Editing a nanobody against ribosomal protein L29

The target was 50S ribosomal protein L29 from Nitrosopumilus sp., in this sequence: MNKDNYNGILGQLKAIREKMKKQLEEHFQELSANPTPKRRQKLDLKVALIREALADNYKMIEKEKNKHDNE

The starting binder was a nanobody of 118 residues: QVQLVESGGGLVQAGGSLRLSCAASRSDARLLIVGWYRQAPGKQRELVADILPGGSTDYADSVKGRFTIARDNAKNTAYLQMNSLKPEDTAVYYCNADVRGIGPIDLWGQGTQVTVSS

Modelled complex:
Amino acid sequence: MNKDNYNGILGQLKAIREKMKKQLEEHFQELSANPTPKRRQKLDLKVALIREALADNYKMIEKEKNKHDNE
Amino acid sequence: QVQLVESGGGLVQAGGSLRLSCAASRSDARLLIVGWYRQAPGKQRELVADILPGGSTDYADSVKGRFTIARDNAKNTAYLQMNSLKPEDTAVYYCNADVRGIGPIDLWGQGTQVTVSS
């Protein structure tokens, strides 16, 4: 098993996860500032998309860990 | 790596039309929220139009009635139809999109130049 490849892939997935968490916090901050109805609609969709992407990211991390365990 | 690829820019006479296209470089990177922005020399980048997955659109006041944003989900592509072009529309136009199943969620294209001559 090449640890540099394993750490590289997991490292990338974790970095993407942290970026998405930061984006989510920024959107919640803007939502709390009482945006226009159209901007609120756009922000609500962005939050939903990030939550779905985060769920997928957690699955990818678990799959990558199990890939190394099963090899 | 997923990239947004813009096309359709160029030089056109005032009163003319152009259609910009924005596509993701991979078919499994589904375009969801798509926005077109523009930046003229010496100015801040501004939102021109956006379209949500459900089809809801919004436009800058300066382009209402002249520009139409649309999407073709089968081709995973968004379009900006620009009619009745004015010299003031001269700018680099950028596609911005949220895409499903990849990160970062928020992607930007490289920009395409639109030049409207009088």

The site lay on the target's helices, where nonpolar residues such as I16, M20, L45, L49 and A53 mixed with polar and charged ones such as Q23, K38, K42, K46 and D56. Numbering runs sequentially along each chain and follows no antibody scheme. All structures and effects on binding were computed, so they are plausible estimates and not measurements. Each trial edited the best design so far, called the incumbent. The first incumbent was the starting nanobody, which could not be placed on the target with confidence.

Trial 1, I33F+G103S, was classed as reducing predicted affinity. The edits added an aromatic ring to the binder's CDR1 loop and a small polar side chain to CDR3. Neither design had a reliable pose, so contacts could not explain the decline, and the edits were dropped.

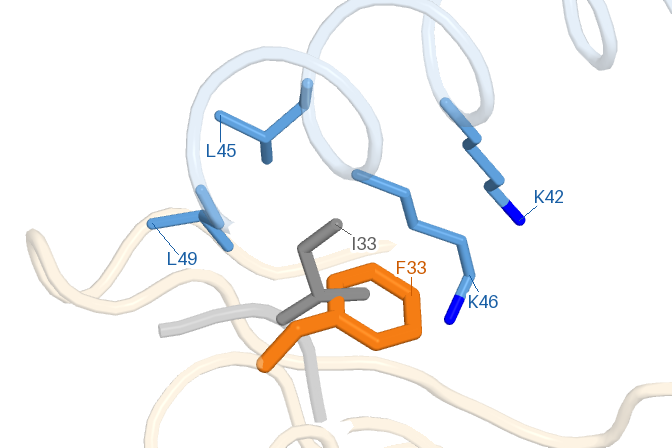
Binder edit I33F, with the old side chain in gray, the new one in orange, and target residues K42, L45, K46 and L49 in blue. Dashes in these pictures mark polar contacts in a single prediction; only those that persist from model to model count as bonds in the text.

Following G103M+D106T in trial 2, the binder was predicted to bind more strongly, and it became the incumbent. A defined pose emerged, with M103 in CDR3 lying against the target's I16, K19, M20 and Q23, while T106 only grazed the target's K46. Flexible, nonpolar methionine plausibly suited this partly hydrophobic patch, although the trial did not separate the two edits.

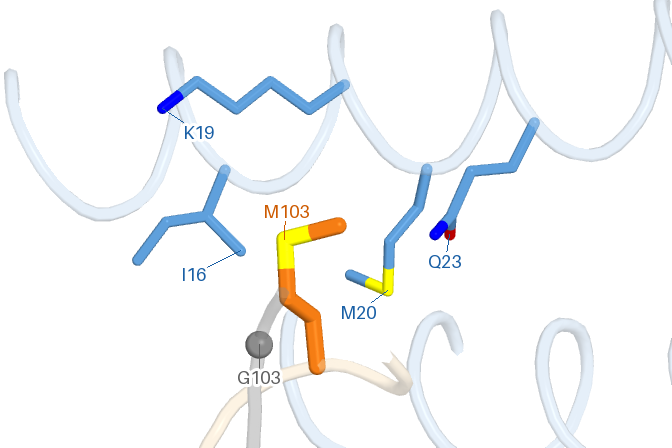
Binder edit G103M with target residues I16, K19, M20 and Q23.

In trial 3, the M103G variant performed far worse than the incumbent in the prediction. Restoring glycine removed the side chain that had covered the target's I16 and M20, and the pose became uncertain again. D106T alone was therefore not enough, and methionine was kept.

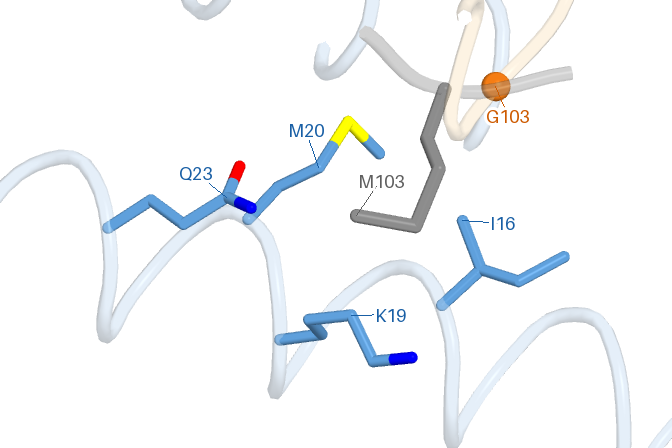
Binder edit M103G with target residues I16, K19, M20 and Q23.

Trial 4 compared D58L+I102L with the incumbent, and the computed outcome was strongly negative for binding. D58 in CDR2 had formed a salt bridge with the target's K38, and I102 in CDR3 had touched the target's I16. The variant had no dependable pose. Leucine cannot replace a charge pair, which offered one explanation, but either edit could have been responsible.

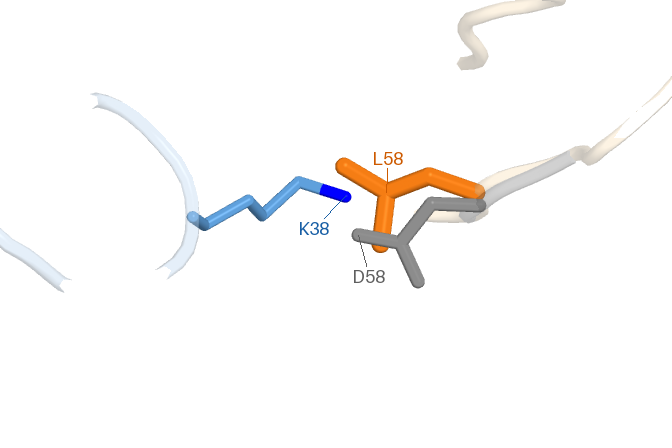
Binder edit D58L, laid onto the earlier pose, with target residue K38.

For trial 5, D98Y, the prediction was reduced binding. D98 in CDR3 had made a salt bridge with the target's K46. Tyrosine instead rested against K46, L49 and I50 and hydrogen-bonded to H27 of the target. The pose shifted, adding contacts through the binder's I33, T57 and D58 but separating its R100 from the target's A53 and D56, and its I102 from I16. The gains apparently did not repay these losses, and aspartate stayed.

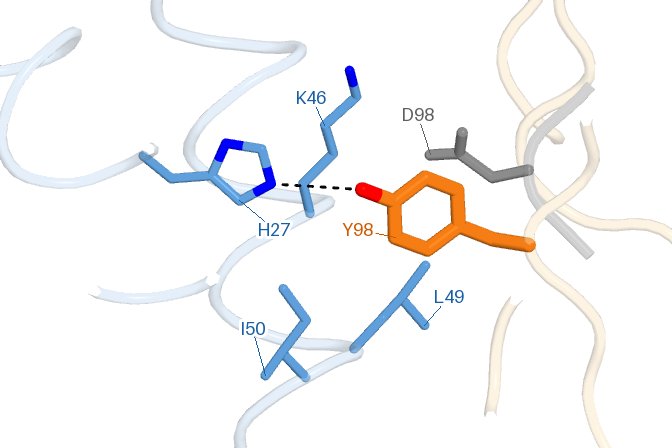
Binder edit D98Y with target residues H27, K46, L49 and I50.

Trial 6, M103F, was classed as sharply reducing predicted affinity. With phenylalanine in place of the methionine that lay along the target's I16, K19, M20 and Q23, the binder could no longer be placed reliably. Both side chains are hydrophobic, so the broad, rigid ring probably fitted less well than a slender chain.

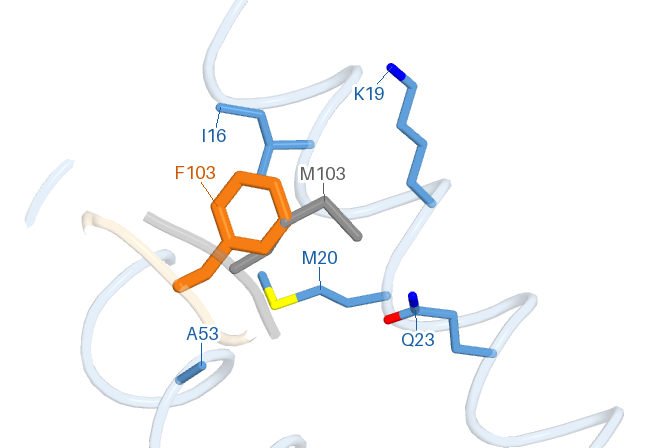
Binder edit M103F with target residues I16, K19, M20, Q23 and A53.

After L52M+I102D in trial 7, the binder was expected to bind far more weakly. L52 in CDR2 had met the target's L45, and I102 its I16, but no clear pose survived. Putting a charged aspartate against isoleucine was a likely cost, though the change at position 52 may also have mattered.

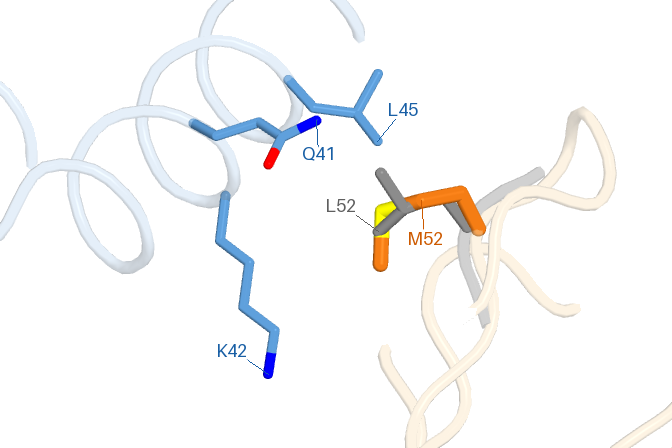
Binder edit L52M, laid onto the earlier pose, with target residues Q41, K42 and L45.

The D58P+I102L variant of trial 8 was predicted to perform far worse than the incumbent. It removed the charge that had paired with the target's K38 and reshaped the side chain beside I16, leaving the pose unresolved. Proline may also have strained the backbone. Because this trial shared I102L with trial 4, the cause remained ambiguous.

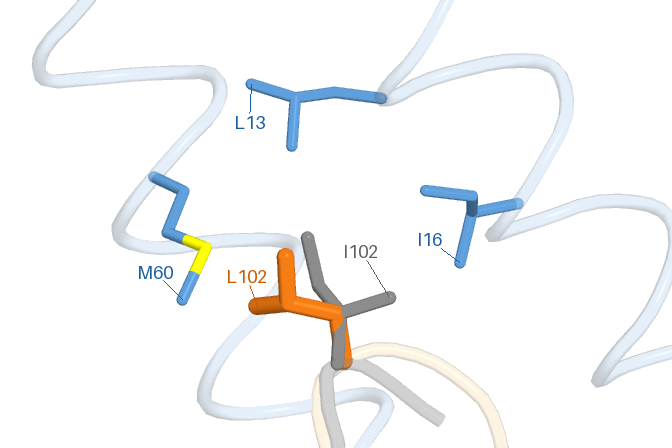
Binder edit I102L, laid onto the earlier pose, with target residues L13, I16 and M60.

Trial 9 set L32P+D98E against the incumbent, with a negative computed outcome for binding. P32 in CDR1 still touched the target's L49, and E98 kept the salt bridge to K46. The pose moved, however, and despite new contacts elsewhere, the binder's I33, L52 and R100 parted from the target's K46, L45 and A53, respectively. Either the longer acid or the proline could have displaced these neighbors.

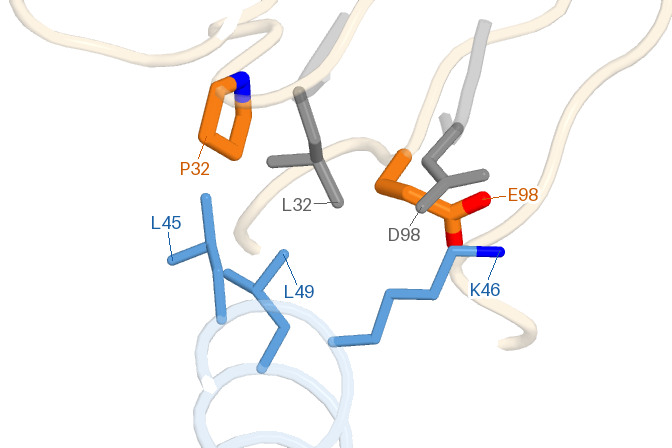
Binder edits L32P+D98E with target residues L45, K46 and L49.

Trial 10 examined I102L alone, and the prediction was enhanced binding. Leucine kept the contact with the target's I16 and also reached M60, presumably because it branches farther from the backbone than isoleucine. This design, carrying I102L+G103M+D106T, became the incumbent. The result also pointed to the replacement of the binder's D58 as the harmful change in trials 4 and 8.

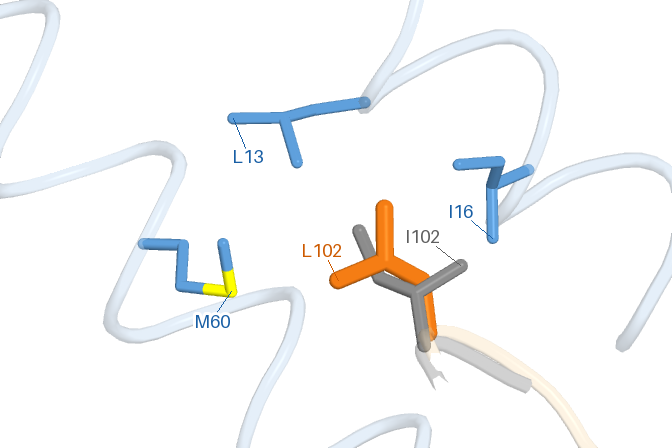
Binder edit I102L with target residues L13, I16 and M60.

Trial 11, L102S+P104N, was classed as greatly reducing modelled affinity. L102 had contacted the target's I16 and M60, while P104 in CDR3 had sat against I50 and A53 and made a backbone hydrogen bond to Q23. The variant lacked a trustworthy pose, probably because polar side chains were poor partners for these nonpolar surfaces.

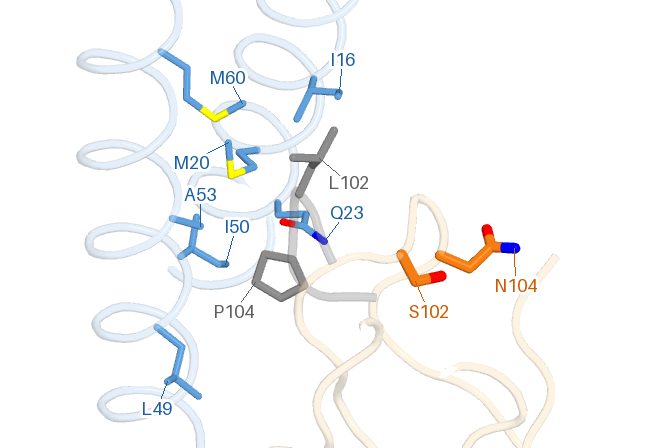
Binder edits L102S+P104N, laid onto the earlier pose, with target residues including I16, Q23, I50, A53 and M60.

Following M103G+P104V in trial 12, the binder was predicted to bind far more strongly, and it became the incumbent. V104 kept proline's contacts with the target's Q23, I50 and A53 and added L49, while G103 only brushed I16, M20 and A53. The binder's D50, D98 and I105 gained packing against the target's K42, K46 and K19, respectively, although its I33, P53 and L102 lost contact with K42, L45 and M60.

M103G had been very costly in trial 3, when its neighbors were I102 and P104. Between leucine and valine, glycine may have let the loop settle differently, making the methionine unnecessary. P104V was never tried alone, so the gain belonged to the pair.

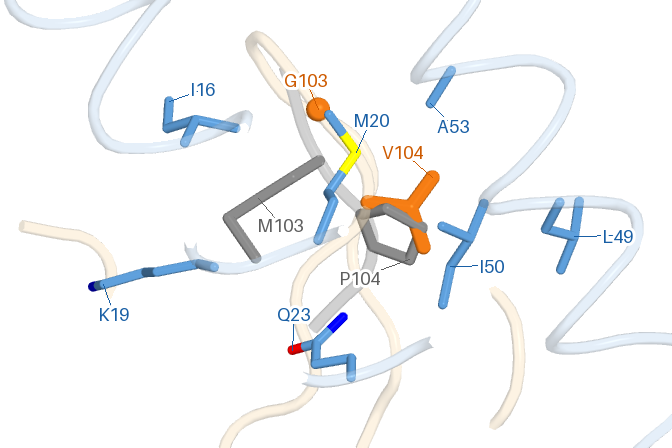
Binder edits M103G+P104V with target residues including I16, M20, Q23, L49, I50 and A53.

In trial 13, the L102I+V104L variant performed worse than the incumbent in the prediction. L102 had by now nestled against the target's I9, L13 and I16, whereas isoleucine only skimmed I16 and M60. L104 retained the backbone bond to the target's Q23 and the contact with L49 but lost I50 and A53. Both edits preserved hydrophobicity, which suggested that shape mattered too.

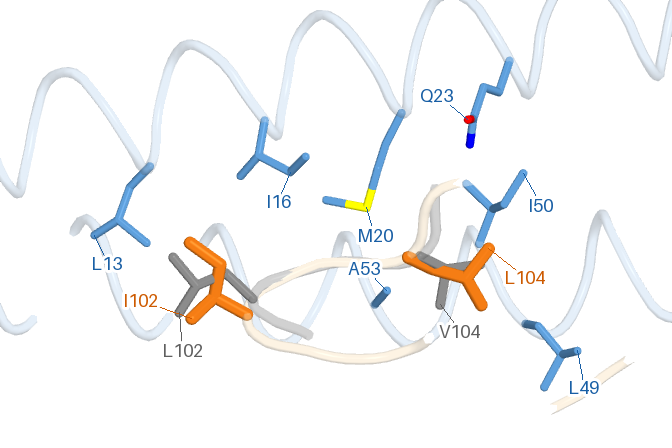
Binder edits L102I+V104L with target residues including L13, I16, Q23, L49, I50 and A53.

Trial 14 compared L32R with the incumbent, and the computed effect on binding was strongly negative. L32 had leaned on the target's L49, and with arginine no convincing pose was found. A long, charged side chain was probably ill suited to a contact between two leucines.

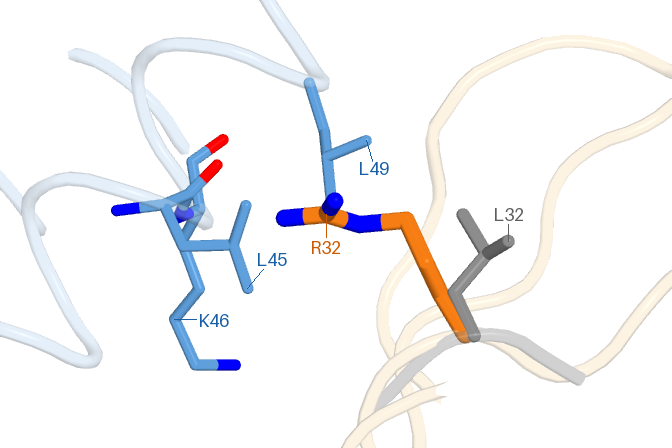
Binder edit L32R, laid onto the earlier pose, with target residues L45, K46 and L49.

For trial 15, D98R, the prediction was greatly reduced binding. The salt bridge to the target's K46 gave way to two positive charges close together. Arginine hydrogen-bonded to the target's H27, and other polar contacts appeared, but the binder's V104 lost its packing against L49 and I50, as did D50 against K42. Repulsion was a likely contributor, and as with tyrosine, reaching H27 did not compensate.

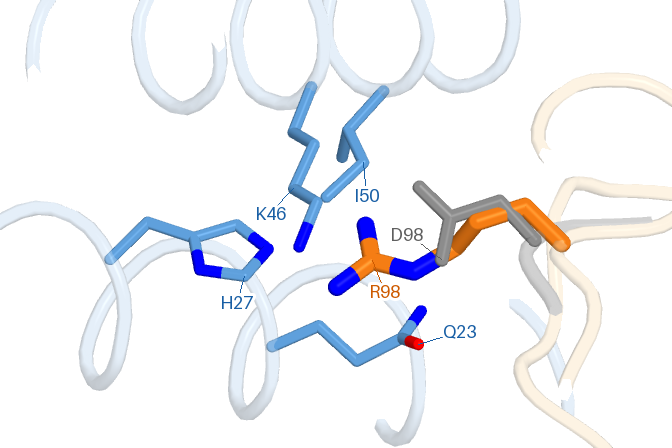
Binder edit D98R with target residues Q23, H27, K46 and I50.

Trial 16, L52A+R100I, was classed as severely reducing predicted affinity. Alanine shortened the side chain that had met the target's L45, and isoleucine removed the CDR3 arginine that had touched A53 and paired with D56. The binder's placement became uncertain, and either loss could have accounted for it.

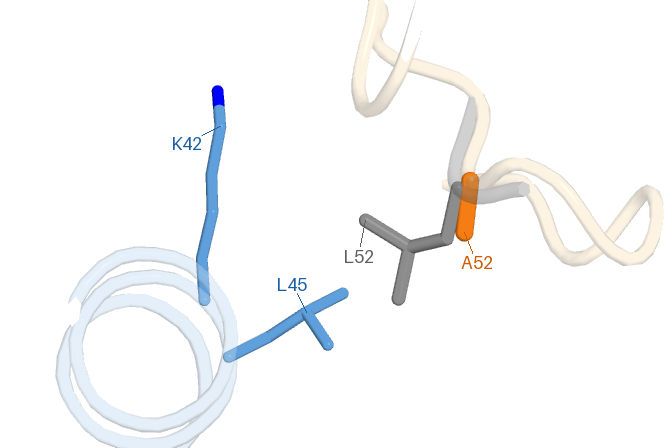
Binder edit L52A, laid onto the earlier pose, with target residues K42 and L45.

After L102N+I105S in trial 17, the binder was expected to bind much more weakly. In CDR3, L102 had covered the target's I9, L13 and I16, and I105 its I16 and K19. No reliable pose remained. As in trial 11, exchanging a pair of nonpolar residues for polar ones appeared to undo the loop's hydrophobic grip.

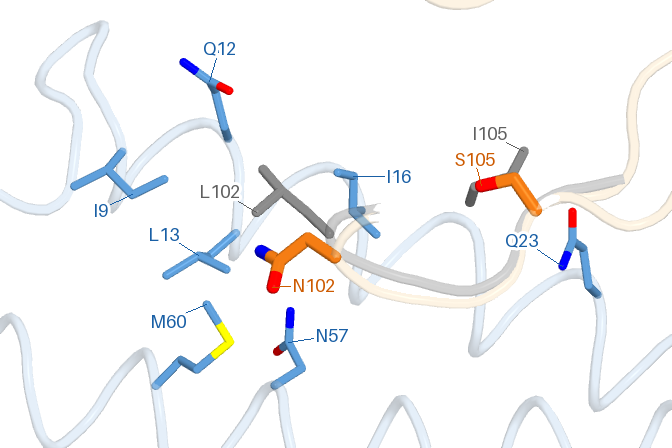
Binder edits L102N+I105S, laid onto the earlier pose, with target residues including I9, L13, I16 and Q23.

The L52Y+D58H variant of trial 18 was predicted to perform far worse than the incumbent. It put a bulky ring where leucine had met the target's L45 and removed the acid that had paired with K38, and it could not be positioned with confidence. This agreed with the earlier replacements of D58, although tyrosine may have added its own penalty.

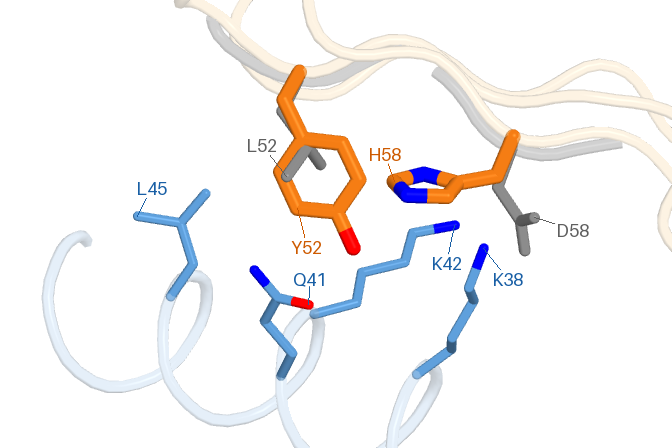
Binder edits L52Y+D58H, laid onto the earlier pose, with target residues K38, Q41, K42 and L45.

The best design overall was the incumbent from trial 12: QVQLVESGGGLVQAGGSLRLSCAASRSDARLLIVGWYRQAPGKQRELVADILPGGSTDYADSVKGRFTIARDNAKNTAYLQMNSLKPEDTAVYYCNADVRGLGVITLWGQGTQVTVSS

It differed from the start by I102L+P104V+D106T, with position 103 back at glycine. It had a confidently modelled interface and was predicted to bind far better than the starting nanobody.

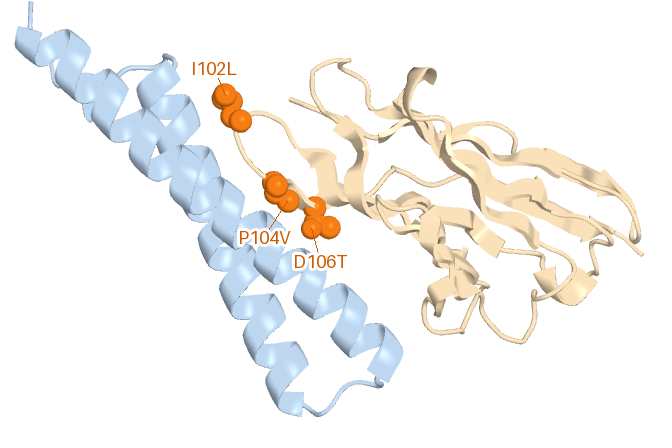
The whole final complex, with the target in pale blue, the binder in pale orange, and side chains that differ from the start as orange spheres.

Against this target, the predictions favored a hydrophobic stretch of CDR3 with a particular shape. The binder's L102 met the target's I9, L13 and I16, its V104 met L49, I50 and A53, and its I105 met I16 and K19. Backbone hydrogen bonds linked V104 and T106 to the target's Q23. Position 103 depended on its neighbors: methionine was preferred beside P104, but the best design paired glycine with V104. The binder's L32, I33 and L52 extended the nonpolar contact around the target's L45 and L49.

Around this core, the predictions favored complementary charges, with the binder's D58, D50 and D98 facing the target's K38, K42 and K46, and its R100 facing D56. The evidence was strongest for D58 and D98, since R100 was changed only alongside another edit and D50 never was. The predictions argued against removing the acids at 58 and 98, placing arginine at 32 or 98, using phenylalanine at 103 beside proline, or making the hydrophobic CDR3 positions polar. Even conservative edits tended to fare poorly when they cost existing packing.